The target is L-2,4-diaminobutyric acid acetyltransferase from Pseudomonadota.

Target sequence: MAAVAPSGASARSGRSKGQDFELRKPVATDGPAVTALIAACPPLDANSAYCNLLQCTDFADFCIIAERDGQPMGWVSGYRPPSAPENFFVWQVAVAVAARGQRLAGRMIEALLARPEAVGVTHLITTVTDDNRASWALFEGLARNWQVPLHKSARFERDAHFAGAHATEWQARIGPLPIGSTSSEENG

Starting minibinder sequence: MKKKFKSKKEAKEFARKLYEKFKRESKEPATEKSVRRFAYEEWIKRPILAFREFLIAVRNMEKLLE

Modelled complex:
């Protein structure tokens, strides 16, 4: 669970002077910072450095870094599944302790869904183990804020897919989002 | 405090104004992707709208491509 910094230390005083987060696509030279940020955010699974580099390059359009004063403080990785590109899959969400309590994870996910690369996306999907309370709170909160349903279903089962080595990953499917590609009847 | 639209009329007018700004300032031809890019860059720099309202505004901008 993300810790809320003391209000005086984490207050938005001076944020308008470049102390607010800048959200941008990653590049290859971000690989070490992304690797370090993931490592600092249990219970996230570590990826190989090479996997993180691929996310920073081939998947850059669907990944996002949040920086403050040039310091990477947030990371979301994701992609649009080729077999179901109306979905946006969120892979990992990492927020540095010093950046918690400011809705940064939600802001990064919303930015990803707002990007031109997300044209045609109707649903956000992710997978979460039952005991990951912080992730459930995040995604349930997004669904509430967006006023759309969240449907939960088993995606990767402990026994059938992990052979007992990992808890079931439950899919959260959030949507449909109000998007431009559905212009015909939604407006009435 | 982030803005929510009070009516469909307000949403359409917001989108029309943003589309006119796109036409004045962008060098890109008007397409679904280019208007989305322009709207995204405006929104992320100064996020006046809540995310749901942003998506509604973009949808209304796309209708103006017709």
């Amino acid at each position: 669970m993300a810790a809320v910094a003391p209000s005086g230390a984490s207050a938005r005083s001076g944020r308008s002077k470049g102390q607010d987060f800048e959200l941008r696509k990653p590049v290859a030279t971000d690989g070490p910072a992304v690797t370090a940020l993931i490592a600092a955010c249990p219970p996230l699974d570590a990826n190989s450095a090479y996997c993180n580099l691929l996310q920073c390059t081939d998947f850059a359009d669907f990944c996002i870094i949040a920086e403050r004063d040039g310091q990477p403080m947030g990371w979301v990785s994701g992609y649009r599944p080729p077999s179901a590109p109306e979905n946006f899959f969120v892979w990992q969400v990492a927020v540095a302790v010093a950046a918690r309590g400011q809705r940064l994870a939600g802001r990064m996910i919303e930015a990803l869904l707002a990007r031109p690369e997300a044209v045609g996306v109707t649903h956000l999907i992710t997978t979460v183990t039952d005991d990951n309370r912080a992730s459930w709170a995040l995604f349930e909160g997004l669904a509430r804020n967006w006023q759309v349903p969240l449907h939960k279903s088993a995606r990767f089962e402990r026994d059938a897919h992990f052979a007992g080595a990992h808890a079931t990953e439950w899919q959260a499917r959030i949507g449909p989002l109000p998007i431009g590609s559905t212009s015909s009847e939604e407006n009435g | 405090m982030k803005k929510k639209f009070k009516s469909k009329k307000e949403a359409k007018e917001f989108a029309r104004k943003l589309y006119e700004k796109f036409k004045r300032e962008s060098k890109e031809p008007a397409t679904e992707k280019s208007v989305r890019r322009f709207a995204y860059e405006e929104w992320i720099k100064r996020p006046i709208l809540a995310f749901r309202e942003f998506l509604i505004a973009v949808r209304n901008m796309e209708k103006l491509l017709e």

Every structure and binding outcome described here was computed, and none was measured.

Round 1 made R36M and L55N in the starting binder, the first template. Arg36, on binder helix 2, had hydrogen-bonded to the backbone of target Leu113 and Ala114 and lain against Pro116 and Val119. Leu55, on helix 3, had touched target Pro178. Predicted binding was far weaker, and the variant could not be placed reliably. Methionine cannot donate arginine's hydrogen bonds and asparagine is a poor partner for a proline ring, so either change could have been responsible.

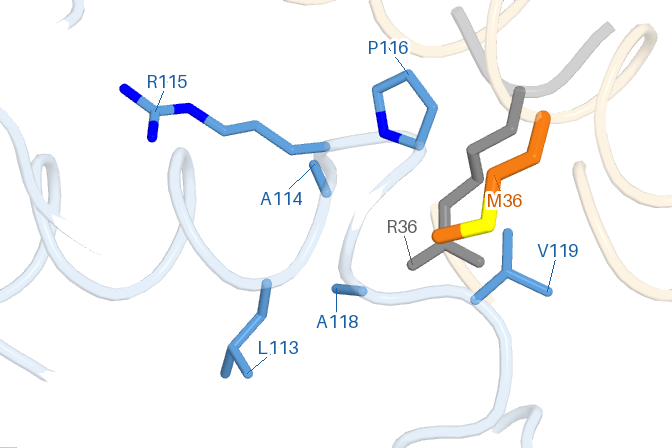
R36M near target Leu113, Ala114, Pro116 and Val119, with the old side chain gray, the new one orange and target residues blue. Each close-up shows one of several predicted models, with close polar atoms joined by dashes; the text counts only contacts that most of the models share.

Round 2 combined R36Q with F54L, replacing a helix 3 ring that had rested on target Ala114. The variant ranked worse. The binder shifted, and Gln36 kept target Val119 but hydrogen-bonded to the Gly120 backbone instead. Leu54 only grazed Ala114. Binder Tyr40 lost target Ala111 and Arg115, while binder Ile44 gained Ala111 and Ala114. The shorter side chains probably could not hold the original arrangement.

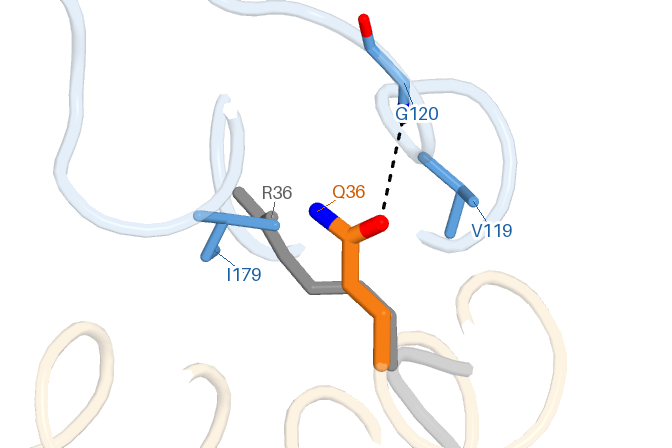
R36Q near target Val119, Gly120 and Ile179, with the old binder laid onto the new pose.

In round 3, F54L was paired with K33R, at a helix 2 lysine that had touched target Pro116. Predicted affinity decreased sharply. Arg33 kept Pro116 and added a salt bridge to target Glu117, but Leu54 again hardly reached Ala114. Binder Tyr40 and Trp43 lost target Pro116 and Glu110, respectively. The new charge pair apparently did not make up for looser aromatic packing.

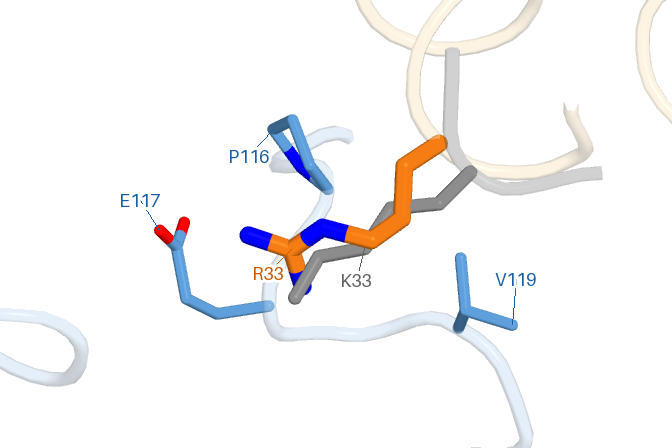
K33R beside target Pro116, Glu117 and Val119.

Round 4 introduced Y40Q and E62D. Tyr40, on helix 2, had covered target Ala111, Ala114, Arg115 and Pro116, whereas Glu62, on helix 3, had no lasting partner. The pair was predicted to be very damaging, and no dependable pose emerged. Losing the tyrosine was the likelier cause, since glutamine offers no broad, flat face to lay over small nonpolar residues.

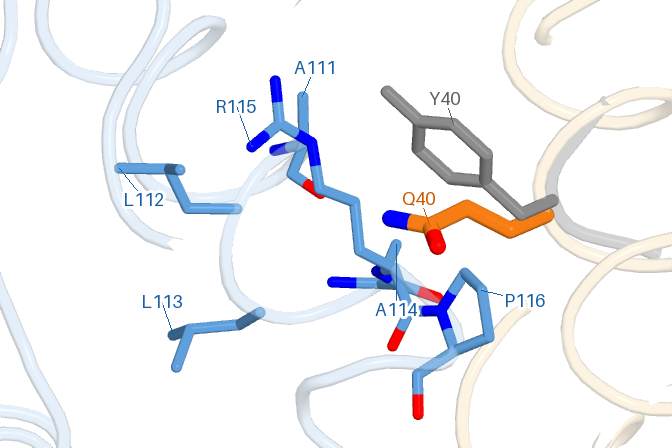
Y40Q near target Ala111, Ala114, Arg115 and Pro116, with the variant laid onto the earlier design's pose.

Round 5 tested E32K and L55R, where helix 2's Glu32 had touched target Val119 and Leu55 had met Pro178. This design was expected to be a much weaker binder. Lys32 made no stable contact, while Arg55 lay along target Leu177 and Pro178 and hydrogen-bonded to the latter's backbone. The pose moved, and binder Arg36 lost its bonds to target Leu113 and Ala114. Accommodating a long, charged side chain at 55 may have displaced that anchor.

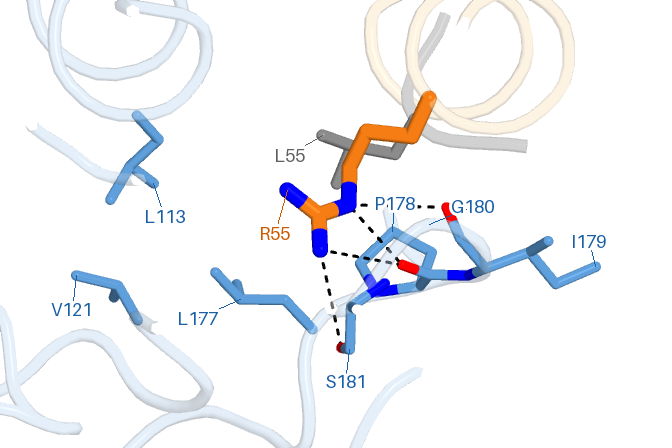
L55R beside target Leu177, Pro178 and Ile179.

The changes in round 6, R36K and Y40I, replaced the binder's backbone-bonding arginine and the tyrosine spanning target Ala111 to Pro116. The variant ranked far worse, and its position on the target was uncertain. Lysine keeps the charge but lacks arginine's flat array of hydrogen-bond donors, and isoleucine is hydrophobic but narrower than a ring. Shape therefore seemed to matter at one or both sites.

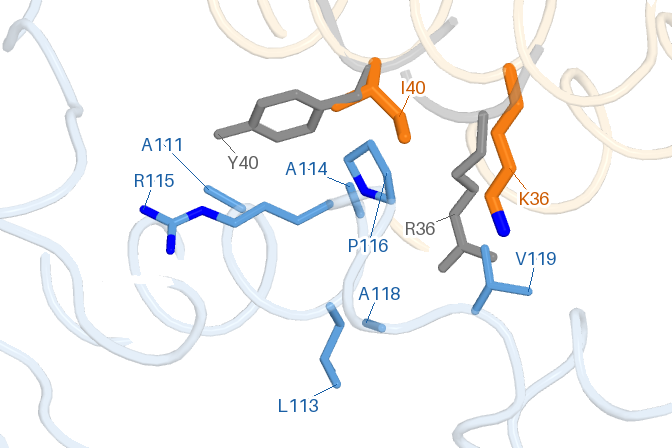
R36K and Y40I near target Ala111, Leu113, Ala114, Arg115 and Pro116.

Round 7 brought in L55H, at the leucine against target Pro178, and E62R, at the unengaged glutamate. Predicted binding was much weaker. His55 touched both Pro178 and Ile179 of the target, Arg62 found no partner, and binder Phe51 lost target Ala114. As with asparagine and arginine, a more polar residue at 55 may have suited this nonpolar loop poorly, although E62R could have contributed.

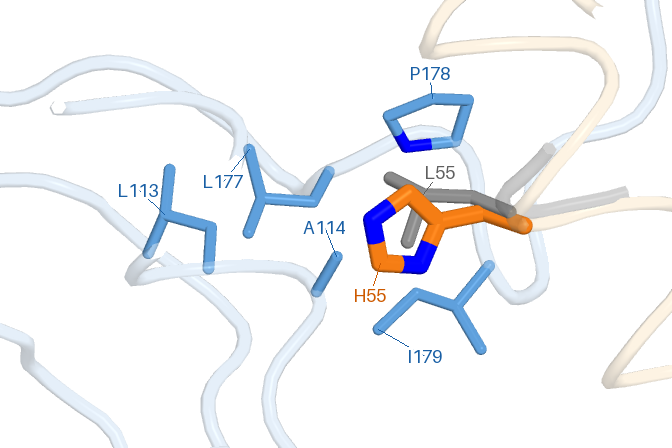
L55H beside target Leu177, Pro178 and Ile179.

Round 8 altered helix 2 with E32D and R37Y, whose original residues had touched target Val119 and Pro116, respectively. A large decrease in affinity was predicted. Tyr37 still met Pro116, but Asp32 had no steady partner and binder Lys33 lost Pro116. Aspartate may have been too short to reach the valine, and the bulky ring may have disturbed packing around the proline.

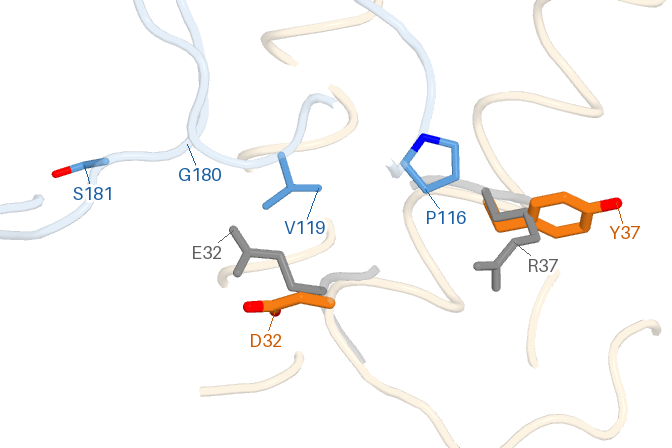
R37Y and E32D near target Pro116 and Val119.

Round 9 placed I48P and A50E in the binder loop between helices 2 and 3, where neither original residue had steadily touched the target. The design ranked far worse. The new residues made no lasting contacts either, so the interface did not explain the result. Proline restricts the backbone and might have altered how the loop positioned the helices.

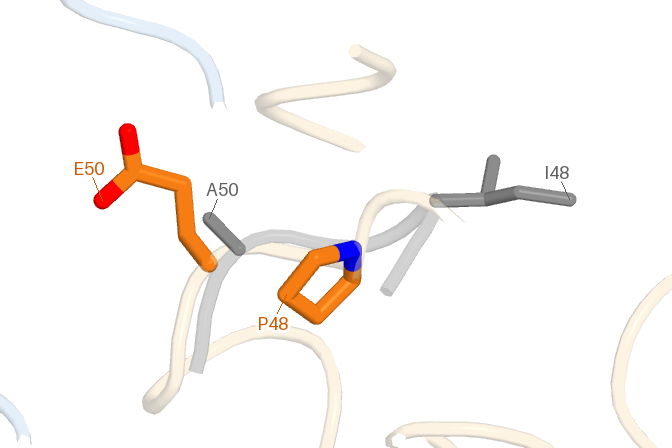
I48P and A50E, with the old binder laid onto the new pose and no target residue close enough to draw.

Round 10 joined K33G to R36K. Both original residues had lain against target Pro116, and Arg36 had also bonded to the nearby backbone. The combination was predicted to be severely damaging, with no trustworthy pose. Glycine removes the side chain and tends to destabilize helices, which may have compounded the loss of the arginine.

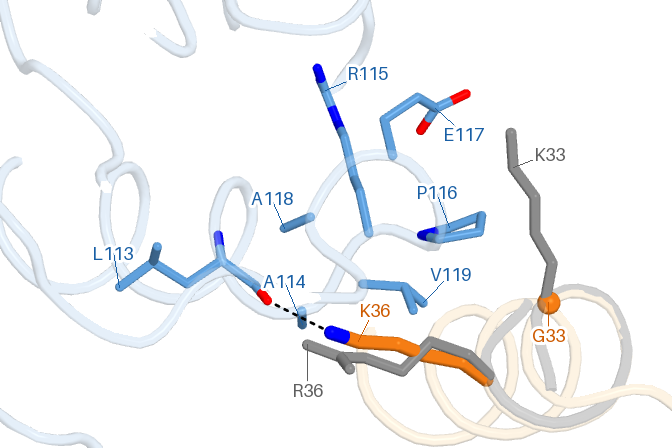
R36K and K33G near target Leu113, Ala114, Pro116 and Val119.

Round 11 made K2L and K63E. Lys2, in the binder's N-terminal loop, had no regular target contact, and Lys63, on helix 3, had only brushed target Asn187. Predicted binding was stronger, and this design became the template. Neither new residue steadily touched the target, though binder Arg36 gained a hydrogen bond to the backbone of target Arg115. The cause was unclear and may have been indirect, through the binder's fold or lower positive charge.

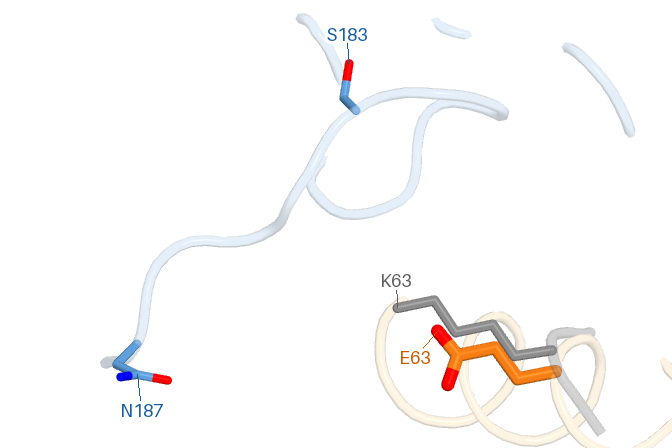
K63E near target Ser183 and Asn187.

Round 12 applied R37Q and F54V to the new template, at the residues touching target Pro116 and Ala114, respectively. The result was expected to be a far weaker binder. Gln37 retained Pro116, but Val54 no longer reached the target, and binder Glu32 and Tyr40 lost target Val119 and Pro116, respectively. As with leucine, shrinking position 54 probably left the alanine poorly covered.

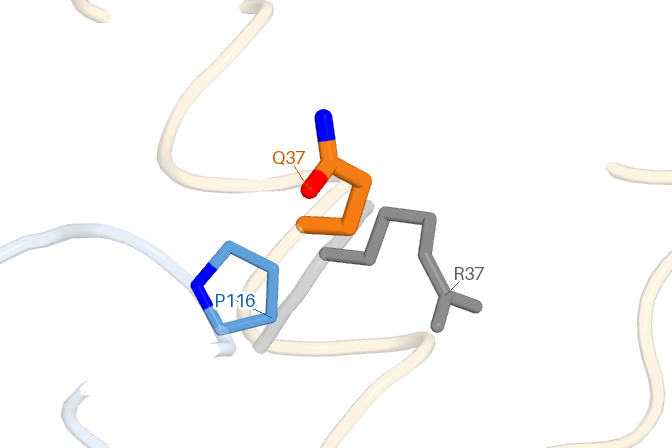
R37Q beside target Pro116.

In round 13, K33E and F54R replaced the lysine on target Pro116 and the ring on Ala114. Predicted affinity fell steeply, and the complex could not be modelled with confidence. Glu33 might have been repelled by target Glu117, while Arg54 would have brought a charge to a nonpolar contact. Their effects could not be separated.

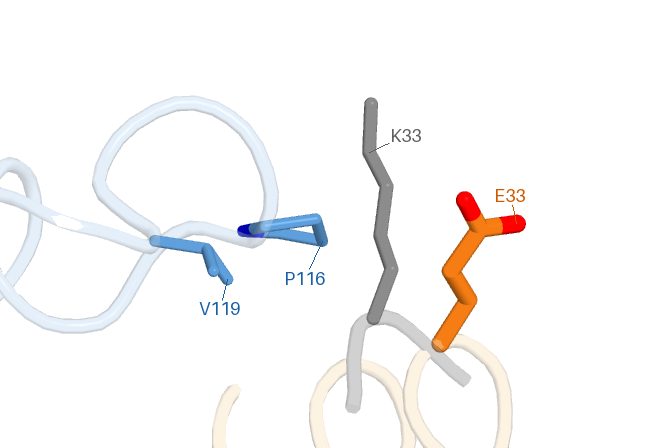
K33E near target Pro116 and Val119.

Round 14 coupled E32R, at the contact with target Val119, to R37Q, at the contact with Pro116. It ranked worse than the template. Arg32 only skimmed Val119, Gln37 kept Pro116, and binder Arg36 lost its bond to target Arg115, although binder Arg59 touched target Gly180. A looser hold on the Pro116 loop may have been responsible. The drop was smaller than in round 12, consistent with F54V having added to the harm there.

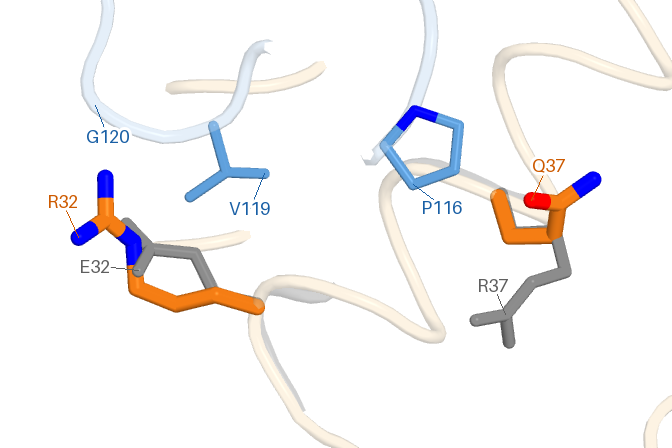
R37Q and E32R near target Pro116, Val119 and Gly120.

Round 15 combined E32K with E62Y. Glu32 had touched target Val119, and Glu62 still had no stable partner. The pair was predicted to be advantageous and was carried forward. Lys32 lay against Val119, and Tyr62 met target Ile179. Binder Val58 also gained Ile179, and binder Arg59 gained Pro178. The ring plausibly extended helix 3's nonpolar face as aspartate and arginine could not, though neither change was tested alone. E32K had also featured in round 5, which suggested that L55R was the main problem there.

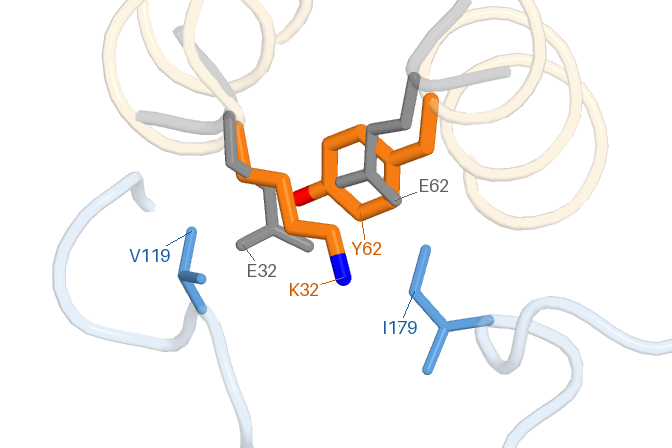
E32K and E62Y beside target Val119 and Ile179.

The best design overall carried K2L, E32K, E62Y and K63E. It ranked better than the start, and its interface was predicted with confidence.

Final sequence: MLKKFKSKKEAKEFARKLYEKFKRESKEPATKKSVRRFAYEEWIKRPILAFREFLIAVRNMYELLE

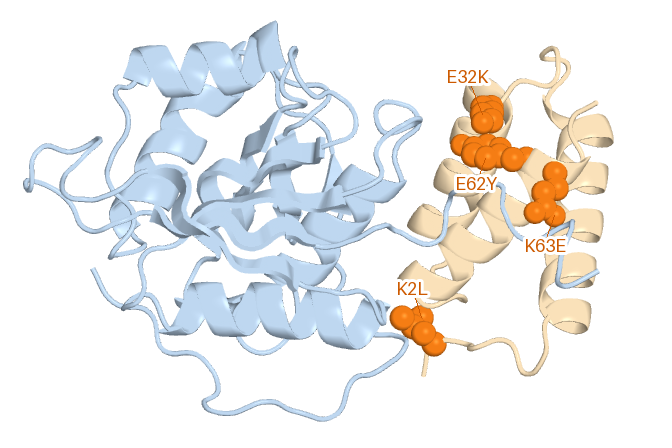
The whole final complex, with the target pale blue, the binder pale orange and the side chains that differ from the start as orange spheres.

Against this target, the predictions favored covering two largely nonpolar patches. At the first, from target Glu110 to Val119, they favored arginine at binder position 36 to bond to the backbone, and aromatic rings at 40 and 54 over Ala114. Binder Trp43 and Phe51 also covered that alanine but were never varied. The long side chains of binder Lys33 and Arg37 flanked target Pro116, and either glutamate or lysine at 32 could lie against Val119.

At the second patch, target Leu177 to Ile179, the predictions favored leucine at binder position 55 and, tentatively, tyrosine at 62, supported by Ile56, Val58 and Arg59. Binder Arg52, also unvaried, touched this patch and bonded to the backbone of target Trp146.

The predictions disfavored replacing binder Arg36, even with lysine, removing the rings at 40 or 54, putting polar residues at 55, and altering the loop with I48P and A50E. Because changes always came in pairs, each preference remained an inference. Added salt bridges or hydrogen bonds did not rescue predicted binding when the existing packing or backbone bonds were lost.